# Fitting a nanobody to a charged and aromatic surface of a DUF4240 protein

A surface that mixes carboxylates with aromatic rings poses two chemical problems at once. Its charged groups need partners to compensate for the water they lose on binding, while its rings and nonpolar patches need side chains of matching shape. The site studied here, on a DUF4240 domain-containing protein from Actinomycetes, combined both across several helices and loops. The binder was a 116-residue nanobody. All structures and effects on binding reported below came from computation, and none from experiment.

Target sequence: MTEDEFWALLETCRPSAPDPEADHLAPALTDHLAEGPVPAVTGFAEQLSQALYRLDRREFGEELSADEFLYTRAAVVAAGRAEYERALADPARFRRYAAEYVWAEALLYVPDQAYERLTGETWDRATAHSYESYSHTEGWADVPEEQAAPTDGRADAPESGSDRRPPAPRR

Starting nanobody: QVQLVESGGGLVRTGGSLRLSCAASGSIRRIKRMKWYRQAPGLQREWIATINIFGYVKYASSVEGRFTGSRENEETVYLYLNNLEPEDTAVYYCEVFDPPRFEAYWGQGTQVTVSS

Predicted structure:
Amino acid sequence: MTEDEFWALLETCRPSAPDPEADHLAPALTDHLAEGPVPAVTGFAEQLSQALYRLDRREFGEELSADEFLYTRAAVVAAGRAEYERALADPARFRRYAAEYVWAEALLYVPDQAYERLTGETWDRATAHSYESYSHTEGWADVPEEQAAPTDGRADAPESGSDRRPPAPRR
Amino acid sequence: QVQLVESGGGLVRTGGSLRLSCAASGSIRRIKRMKWYRQAPGLQREWIATINIFGYVKYASSVEGRFTGSRENEETVYLYLNNLEPEDTAVYYCEVFDPPRFEAYWGQGTQVTVSS
Repeated sequence: MTEDEFWALLETCRPSAPDPEADHLAPALTDHLAEGPVPAVTGFAEQLSQALYRLDRREFGEELSADEFLYTRAAVVAAGRAEYERALADPARFRRYAAEYVWAEALLYVPDQAYERLTGETWDRATAHSYESYSHTEGWADVPEEQAAPTDGRADAPESGSDRRPPAPRR
Repeated sequence: QVQLVESGGGLVRTGGSLRLSCAASGSIRRIKRMKWYRQAPGLQREWIATINIFGYVKYASSVEGRFTGSRENEETVYLYLNNLEPEDTAVYYCEVFDPPRFEAYWGQGTQVTVSS
């Protein structure tokens, strides 16, 4: 599945009524993908994970908990390509989703549900990028001092500060 | 399976107050968002509030400023109905959507009747 096909599928399955939390979009996507073939399901998962991964950066999630950030990123993806690209270009636009608690957790289960309906098996495939918060290490990189002797995030030089957890969530 | 029980409805006068509660049981630990709806006779069900896992609440404009939602814990939420008007007469429902299963669970509802 190409990136263009991913976004086109979201628009094809989009309900006519407002659905910011993907409560209707997610089942509709799952129904479509469960018709097969399996490469369409795994390709959708890959594109979804890539879209979430691009938003997995400090400027978007600095003050959000891991789950809050993941669900908010999912809501921005569910809003469609145009809104996704605007939010990607403008962290303040992304943060409005967070401030209004717009969460689309249901979207995250679409690949698993479609795969199980199509095959009768639990999906155990990994994507190239994790959709989990803080997995995009470059997007959460701290002060440049860490670059003096770069290795995997557990280099011999002590590291502190930008670990895998953001600051405490806003009240 | 998730089971929901609403309670706290009753008959009150215009300007009165009630506290509704919604208690969930079953596989509750995976339920993170709870919603309040109401349905007056002959009308469609109306969304009125959403309460997330942190206790933050979003309201429909028709009830904002008069109704207050809160979360006690992962199993129980409240809806405080203040400054009640006859137009608030309805059966009040709570709803939980289970994102992994794409399933909505509803309670049986609790009747609120506001008299002049």

Residues are numbered sequentially along each chain, without an antibody numbering scheme. In the starting model, Arg33 and Lys35 of the binder's CDR1 formed salt bridges with target Glu21 and Asp23. CDR2 lay against target Glu68, Tyr101 and Trp103, while CDR3 reached target Asp23 and two helical stretches. Each step mutated the best design so far, termed the parent, and was judged against it.

## F102Y

Taken alone, the F102Y variant was predicted to bind less tightly than the parent. Binder Phe102, in CDR3, had nestled among target Ala26, Pro27, Thr30, Ala106, Tyr109, Val110 and Gln113. The tyrosine variant could not be placed reliably, so its contacts were unknown. This largely nonpolar pocket may have offered neither room nor a hydrogen-bonding partner for the added hydroxyl. Phe102 was retained.

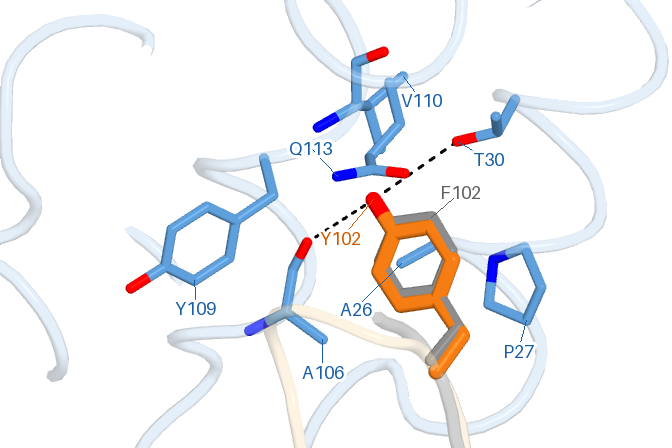
F102Y among target Ala26, Pro27, Thr30, Ala106, Tyr109, Val110 and Gln113, with the old side chain gray, the new one orange and target residues blue. Only one of the repeated predictions is pictured each time, with dashes for its possible hydrogen bonds; only those that persist from model to model count as bonds in the text.

## K32P/R33W/K35R

In terms of predicted binding, K32P/R33W/K35R was a step backward. In the parent's CDR1, Lys32 had grazed target Tyr71 and Glu105, while Arg33 and Lys35 had paired with target Glu21 and Asp23. The variant gave no dependable binding geometry. Removing two positive charges beside an acidic surface was a plausible cause, although the backbone restriction of proline or the larger arginine at 35 could also have contributed. All three mutations were discarded.

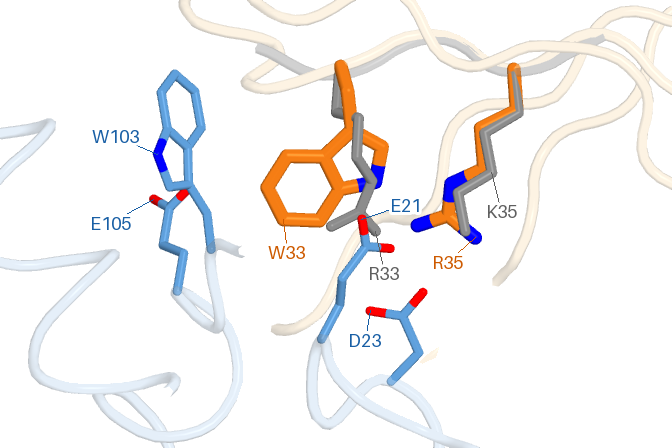
R33W and K35R laid onto the parent's pose, near target Glu21, Asp23, Trp103 and Glu105.

## F54I

Carrying F54I, the nanobody was probably a stronger binder than the parent. Phe54 in CDR2 had rested against target Glu68 and Trp103, whereas Ile54 met target Tyr101 in a shifted pose. Binder Lys32 gained contact with target Trp103, and binder Tyr56 with target Glu100. Binder Asn52 lost target Trp103, and binder Pro99 lost target Tyr109. The smaller side chain may have let the loop settle differently, so the benefit could have been spread across the interface. This variant became the parent.

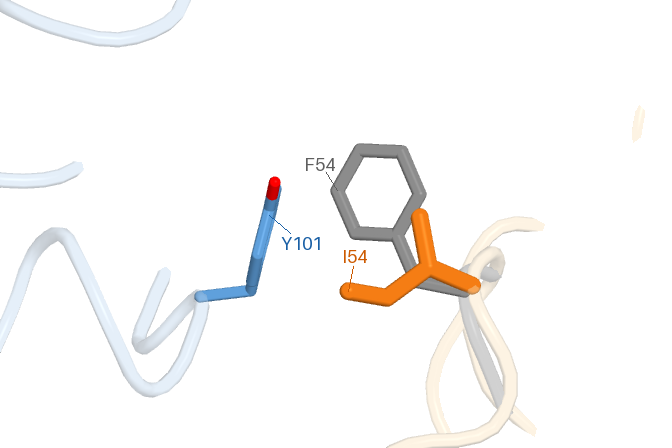
F54I beside target Tyr101, with the old binder laid onto the new pose.

## V57T

Binding was next modelled for V57T, and the result was a gain over the parent. Neither valine nor threonine at this CDR2 position touched the target consistently, and the only change elsewhere was that binder Lys32 left target Trp103. The contacts therefore did not explain the improvement. Thr57 was carried forward.

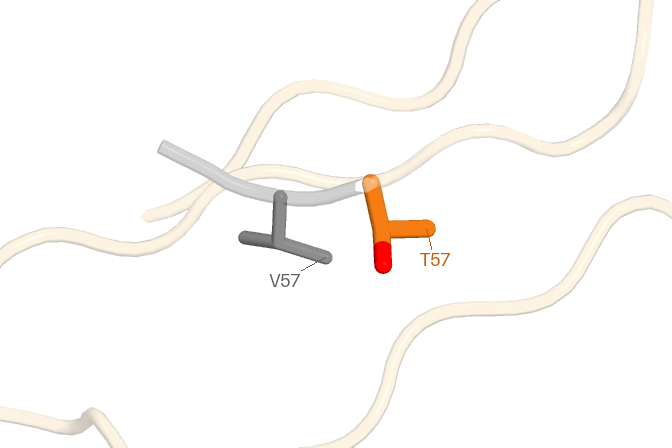
V57T, with no target residue close enough to be drawn.

## P100W

The P100W mutation was expected to leave the nanobody better able to bind. Pro100 in CDR3 had contacted target Tyr109 and made a backbone hydrogen bond to target Gln113. Trp100 preserved both and extended the packing to target Asp112, Gln113 and Arg171. Elsewhere, binder Arg33 recovered a salt bridge with target Glu21, and binder Phe102 lost contact with target Tyr109. The broad indole ring probably helped by covering surface that proline could not reach. Trp100 joined the parent.

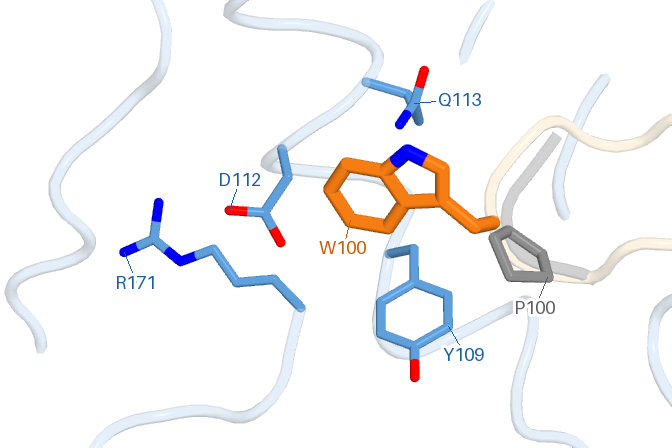
P100W against target Tyr109, Asp112, Gln113 and Arg171.

## I54E

Bearing I54E, the nanobody was predicted to bind far less strongly. Ile54 had leaned on target Tyr101, and no credible pose emerged with glutamate in its place. Exchanging a hydrocarbon for a carboxylate near target Glu68 may have brought repulsion and a desolvation cost that this parent could not absorb. The mutation was rejected.

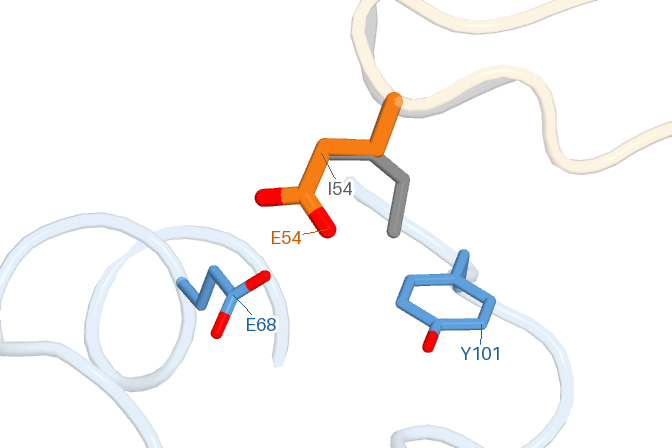
I54E laid onto the parent's pose, near target Glu68 and Tyr101.

## R30F/I54E/F97Y

Taken as a whole, the R30F/I54E/F97Y variant was predicted to bind more tightly than the parent. In CDR1, Arg30 had made no lasting contact, and Phe30 only brushed target Pro169. Glu54 kept isoleucine's contact with target Tyr101 and added Trp103, despite lying near the like charge of target Glu68. In CDR3, Tyr97 rested on target Asp23 as phenylalanine had, and also hydrogen-bonded to its backbone. Binder Lys35 lost its salt bridge to that aspartate.

Since I54E alone had been strongly unfavorable, its effect evidently depended on one or both accompanying mutations. The new hydrogen bond might have steadied the pose, but this step could not apportion the credit. All three mutations were carried forward.

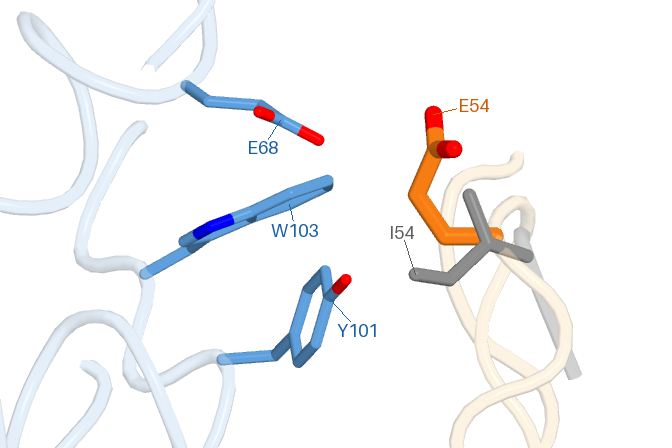
I54E within the triple variant, beside target Glu68, Tyr101 and Trp103.

## N52V

In terms of modelled binding, N52V was a large step backward. Asn52 in CDR2 had contacted target Tyr101, and Val52 touched both Tyr101 and Trp103. However, binder Ile53 and Glu54 both lost their hold on that tryptophan. The branched valine may have displaced its neighbors, or the asparagine amide may have supported the loop's shape. A contact gained at the mutated position was thus a poor guide to the whole interface, and Asn52 stayed.

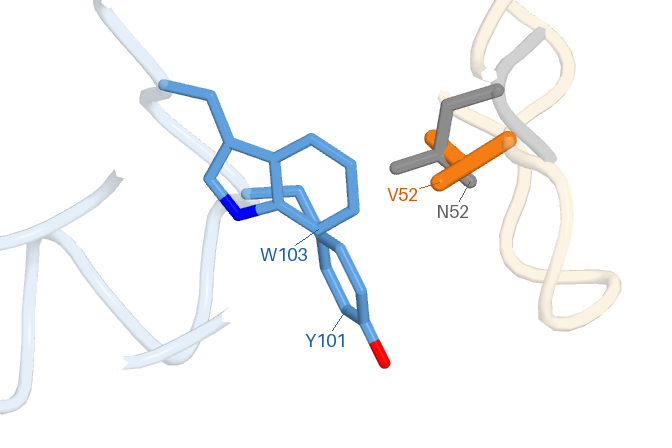
N52V next to target Tyr101 and Trp103.

## D98P

Carrying D98P, the nanobody was probably a much weaker binder. Asp98 in CDR3 had made only glancing contact with target Pro169, and the variant's placement was uncertain. So marginal a contact hardly accounted for the loss. Proline removes a backbone NH and restricts torsion, and directly before binder Pro99 it may have distorted the loop. Asp98 was kept.

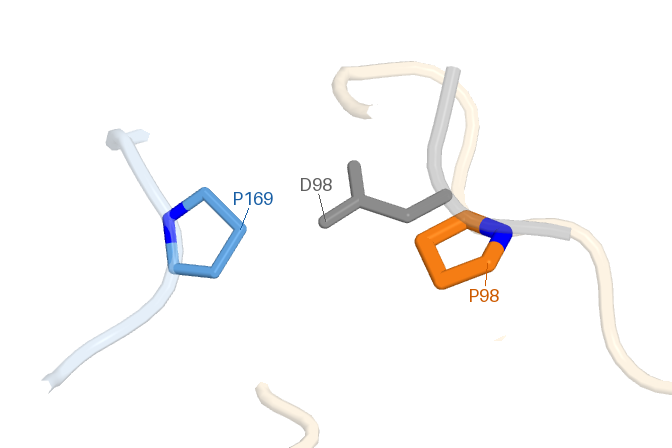
D98P laid onto the parent's pose, near target Pro169.

## G26S/F30L/F102L

For G26S/F30L/F102L, the computed result was a large loss of binding relative to the parent. In CDR1, Gly26 had no persistent contact and Phe30 merely skimmed target Pro169. Binder Phe102, in contrast, had filled the pocket formed by target Ala26, Pro27, Thr30, Ala106, Val110 and Gln113. The variant yielded no trustworthy pose. Leucine may have filled that pocket less well than a flat ring, but the CDR1 mutations could not be excluded as causes. None was adopted.

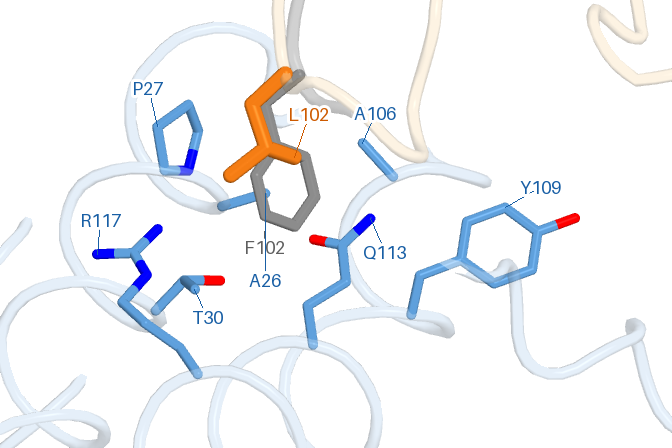
F102L with target Ala26, Pro27, Thr30, Ala106, Tyr109, Gln113 and Arg117.

## Y97F

The Y97F reversion was expected to leave the nanobody far less able to bind. Binder Tyr97 had lain against target Asp23 and hydrogen-bonded to its backbone. Without the hydroxyl, the nanobody adopted a different pose, in which Phe97 met target Arg96 and Glu100. Phenylalanine had sat beside Asp23 in earlier designs, so a polar group here appeared to matter specifically in the present background. Tyr97 remained.

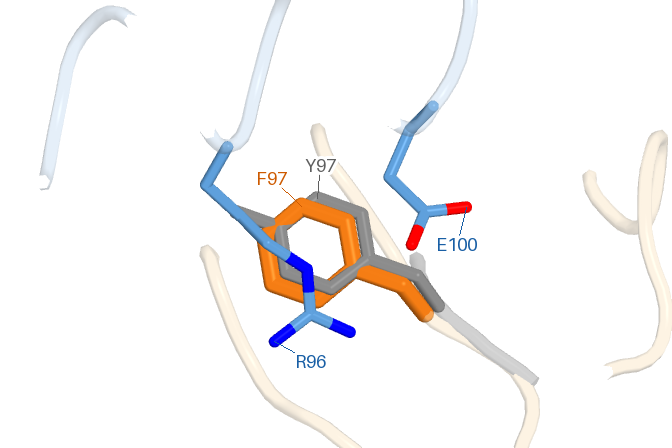
Y97F near target Arg96 and Glu100, with the old binder laid onto the new pose.

## S27G

Bearing S27G, the nanobody bound much less strongly in the prediction. Ser27 in CDR1 had only lightly touched target Arg170, and the glycine variant could not be positioned with confidence. The contacts offered little explanation, although glycine might have made the loop more flexible and costlier to order. Ser27 was retained.

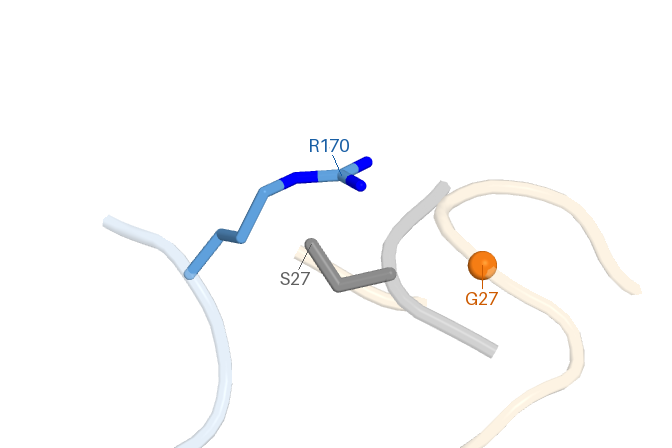
S27G laid onto the parent's pose, near target Arg170.

## Y97H

On its own, Y97H was predicted to bind about as tightly as the parent. Binder His97 kept the contact with target Asp23 but lacked tyrosine's hydrogen bond to the backbone. That particular bond was therefore apparently dispensable. Together with Y97F, this suggested that a ring bearing a polar group suited the acidic loop better than a purely hydrocarbon one. With no gain, the parent kept Tyr97.

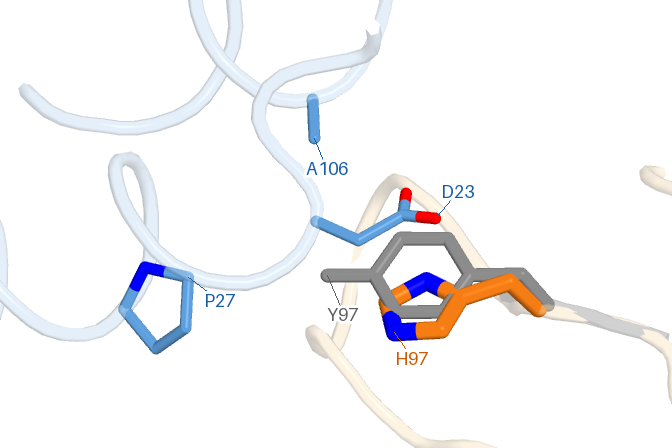
Y97H beside target Asp23, Pro27 and Ala106.

## Y56T

In terms of expected binding, Y56T was a setback. Tyr56 in CDR2 had spanned target Glu100 and Tyr101, whereas the shorter threonine reached only Tyr101. Binder Arg33 gained contact with target Trp103, and binder Lys58 with target Tyr101. However, Arg33 lost its packing against target Glu21 and its salt bridge to Asp23, and binder Lys32 lost a contact with target Trp103 that the parent had regained. The tyrosine's reach probably helped keep both loops seated, and it was preserved.

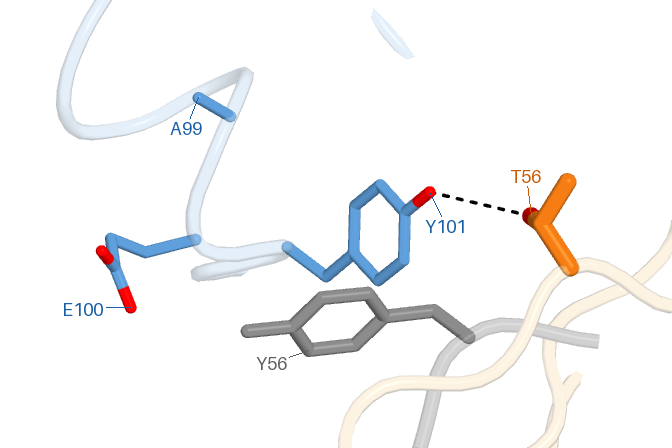
Y56T near target Ala99, Glu100 and Tyr101.

## P99G

Carrying P99G, the nanobody was probably a far weaker binder. In the parent, Pro99 of CDR3 had lain against target Glu105, Ala106 and Tyr109. No reliable complex was obtained with glycine. The mutation removed both a nonpolar ring and a backbone constraint, and either may have been needed to present binder Trp100 and Phe102. Pro99 was kept.

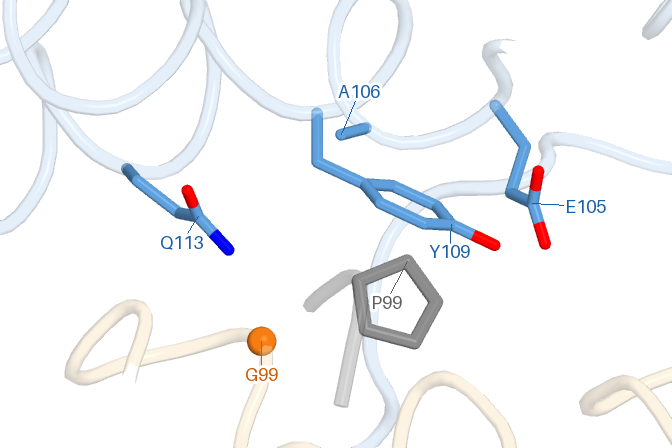
P99G against target Glu105, Ala106, Tyr109 and Gln113.

## The resulting design and what the target favored

The best design was the one formed by R30F/I54E/F97Y. It differed from the start by R30F/F54E/V57T/F97Y/P100W, was predicted to bind far better, and had a confidently modelled interface.

Final nanobody: QVQLVESGGGLVRTGGSLRLSCAASGSIRFIKRMKWYRQAPGLQREWIATINIEGYTKYASSVEGRFTGSRENEETVYLYLNNLEPEDTAVYYCEVYDPWRFEAYWGQGTQVTVSS

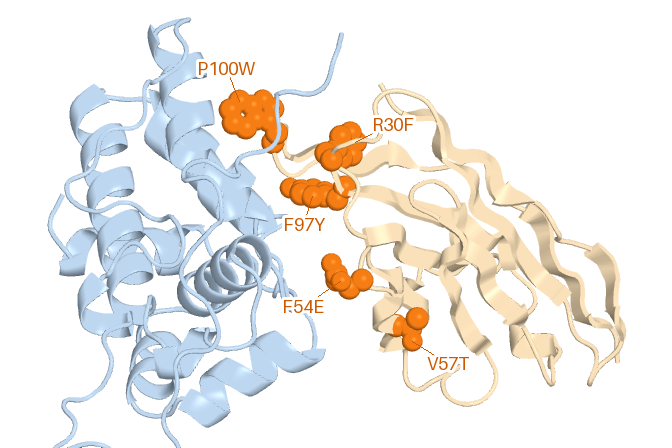
The final complex, with the target pale blue, the binder pale orange and side chains that differ from the start shown as orange spheres.

The predictions favored a CDR3 rich in rings. Binder position 102 suited phenylalanine in the pocket between the target's helices, and position 99 suited proline against target Glu105, Ala106 and Tyr109. Position 100 favored tryptophan, which in the final model covered target Tyr109, Asp112 and Gln113 and reached Arg165, Ala168 and Pro169. Position 97 favored a polar aromatic, tyrosine or histidine, beside target Asp23.

In CDR1, the favored design kept positive side chains facing the target's carboxylates: Lys32 with Glu105, Arg33 with Glu21 and Asp23, and Lys35 with Glu21. In CDR2, Asn52, Ile53 and Tyr56 covered target Glu100, Tyr101 and Trp103. Binder position 54 preferred isoleucine to phenylalanine and accepted glutamate only alongside other mutations, while Thr57 helped without a visible contact. Like charges remained close between binder Glu54 and target Glu68, binder Arg29 and target Arg170, and binder Arg101 and target Arg171, and the value of relieving them in this design was untested.

The predictions argued against a hydroxyl on the binder's ring at 102, phenylalanine at 97 in the final background, valine at 52, threonine at 56, and the combined replacement of CDR1's basic residues. They also disfavored glycine at 27 or 99 and proline at 98, which suggested that loop conformation mattered even where direct contact was slight.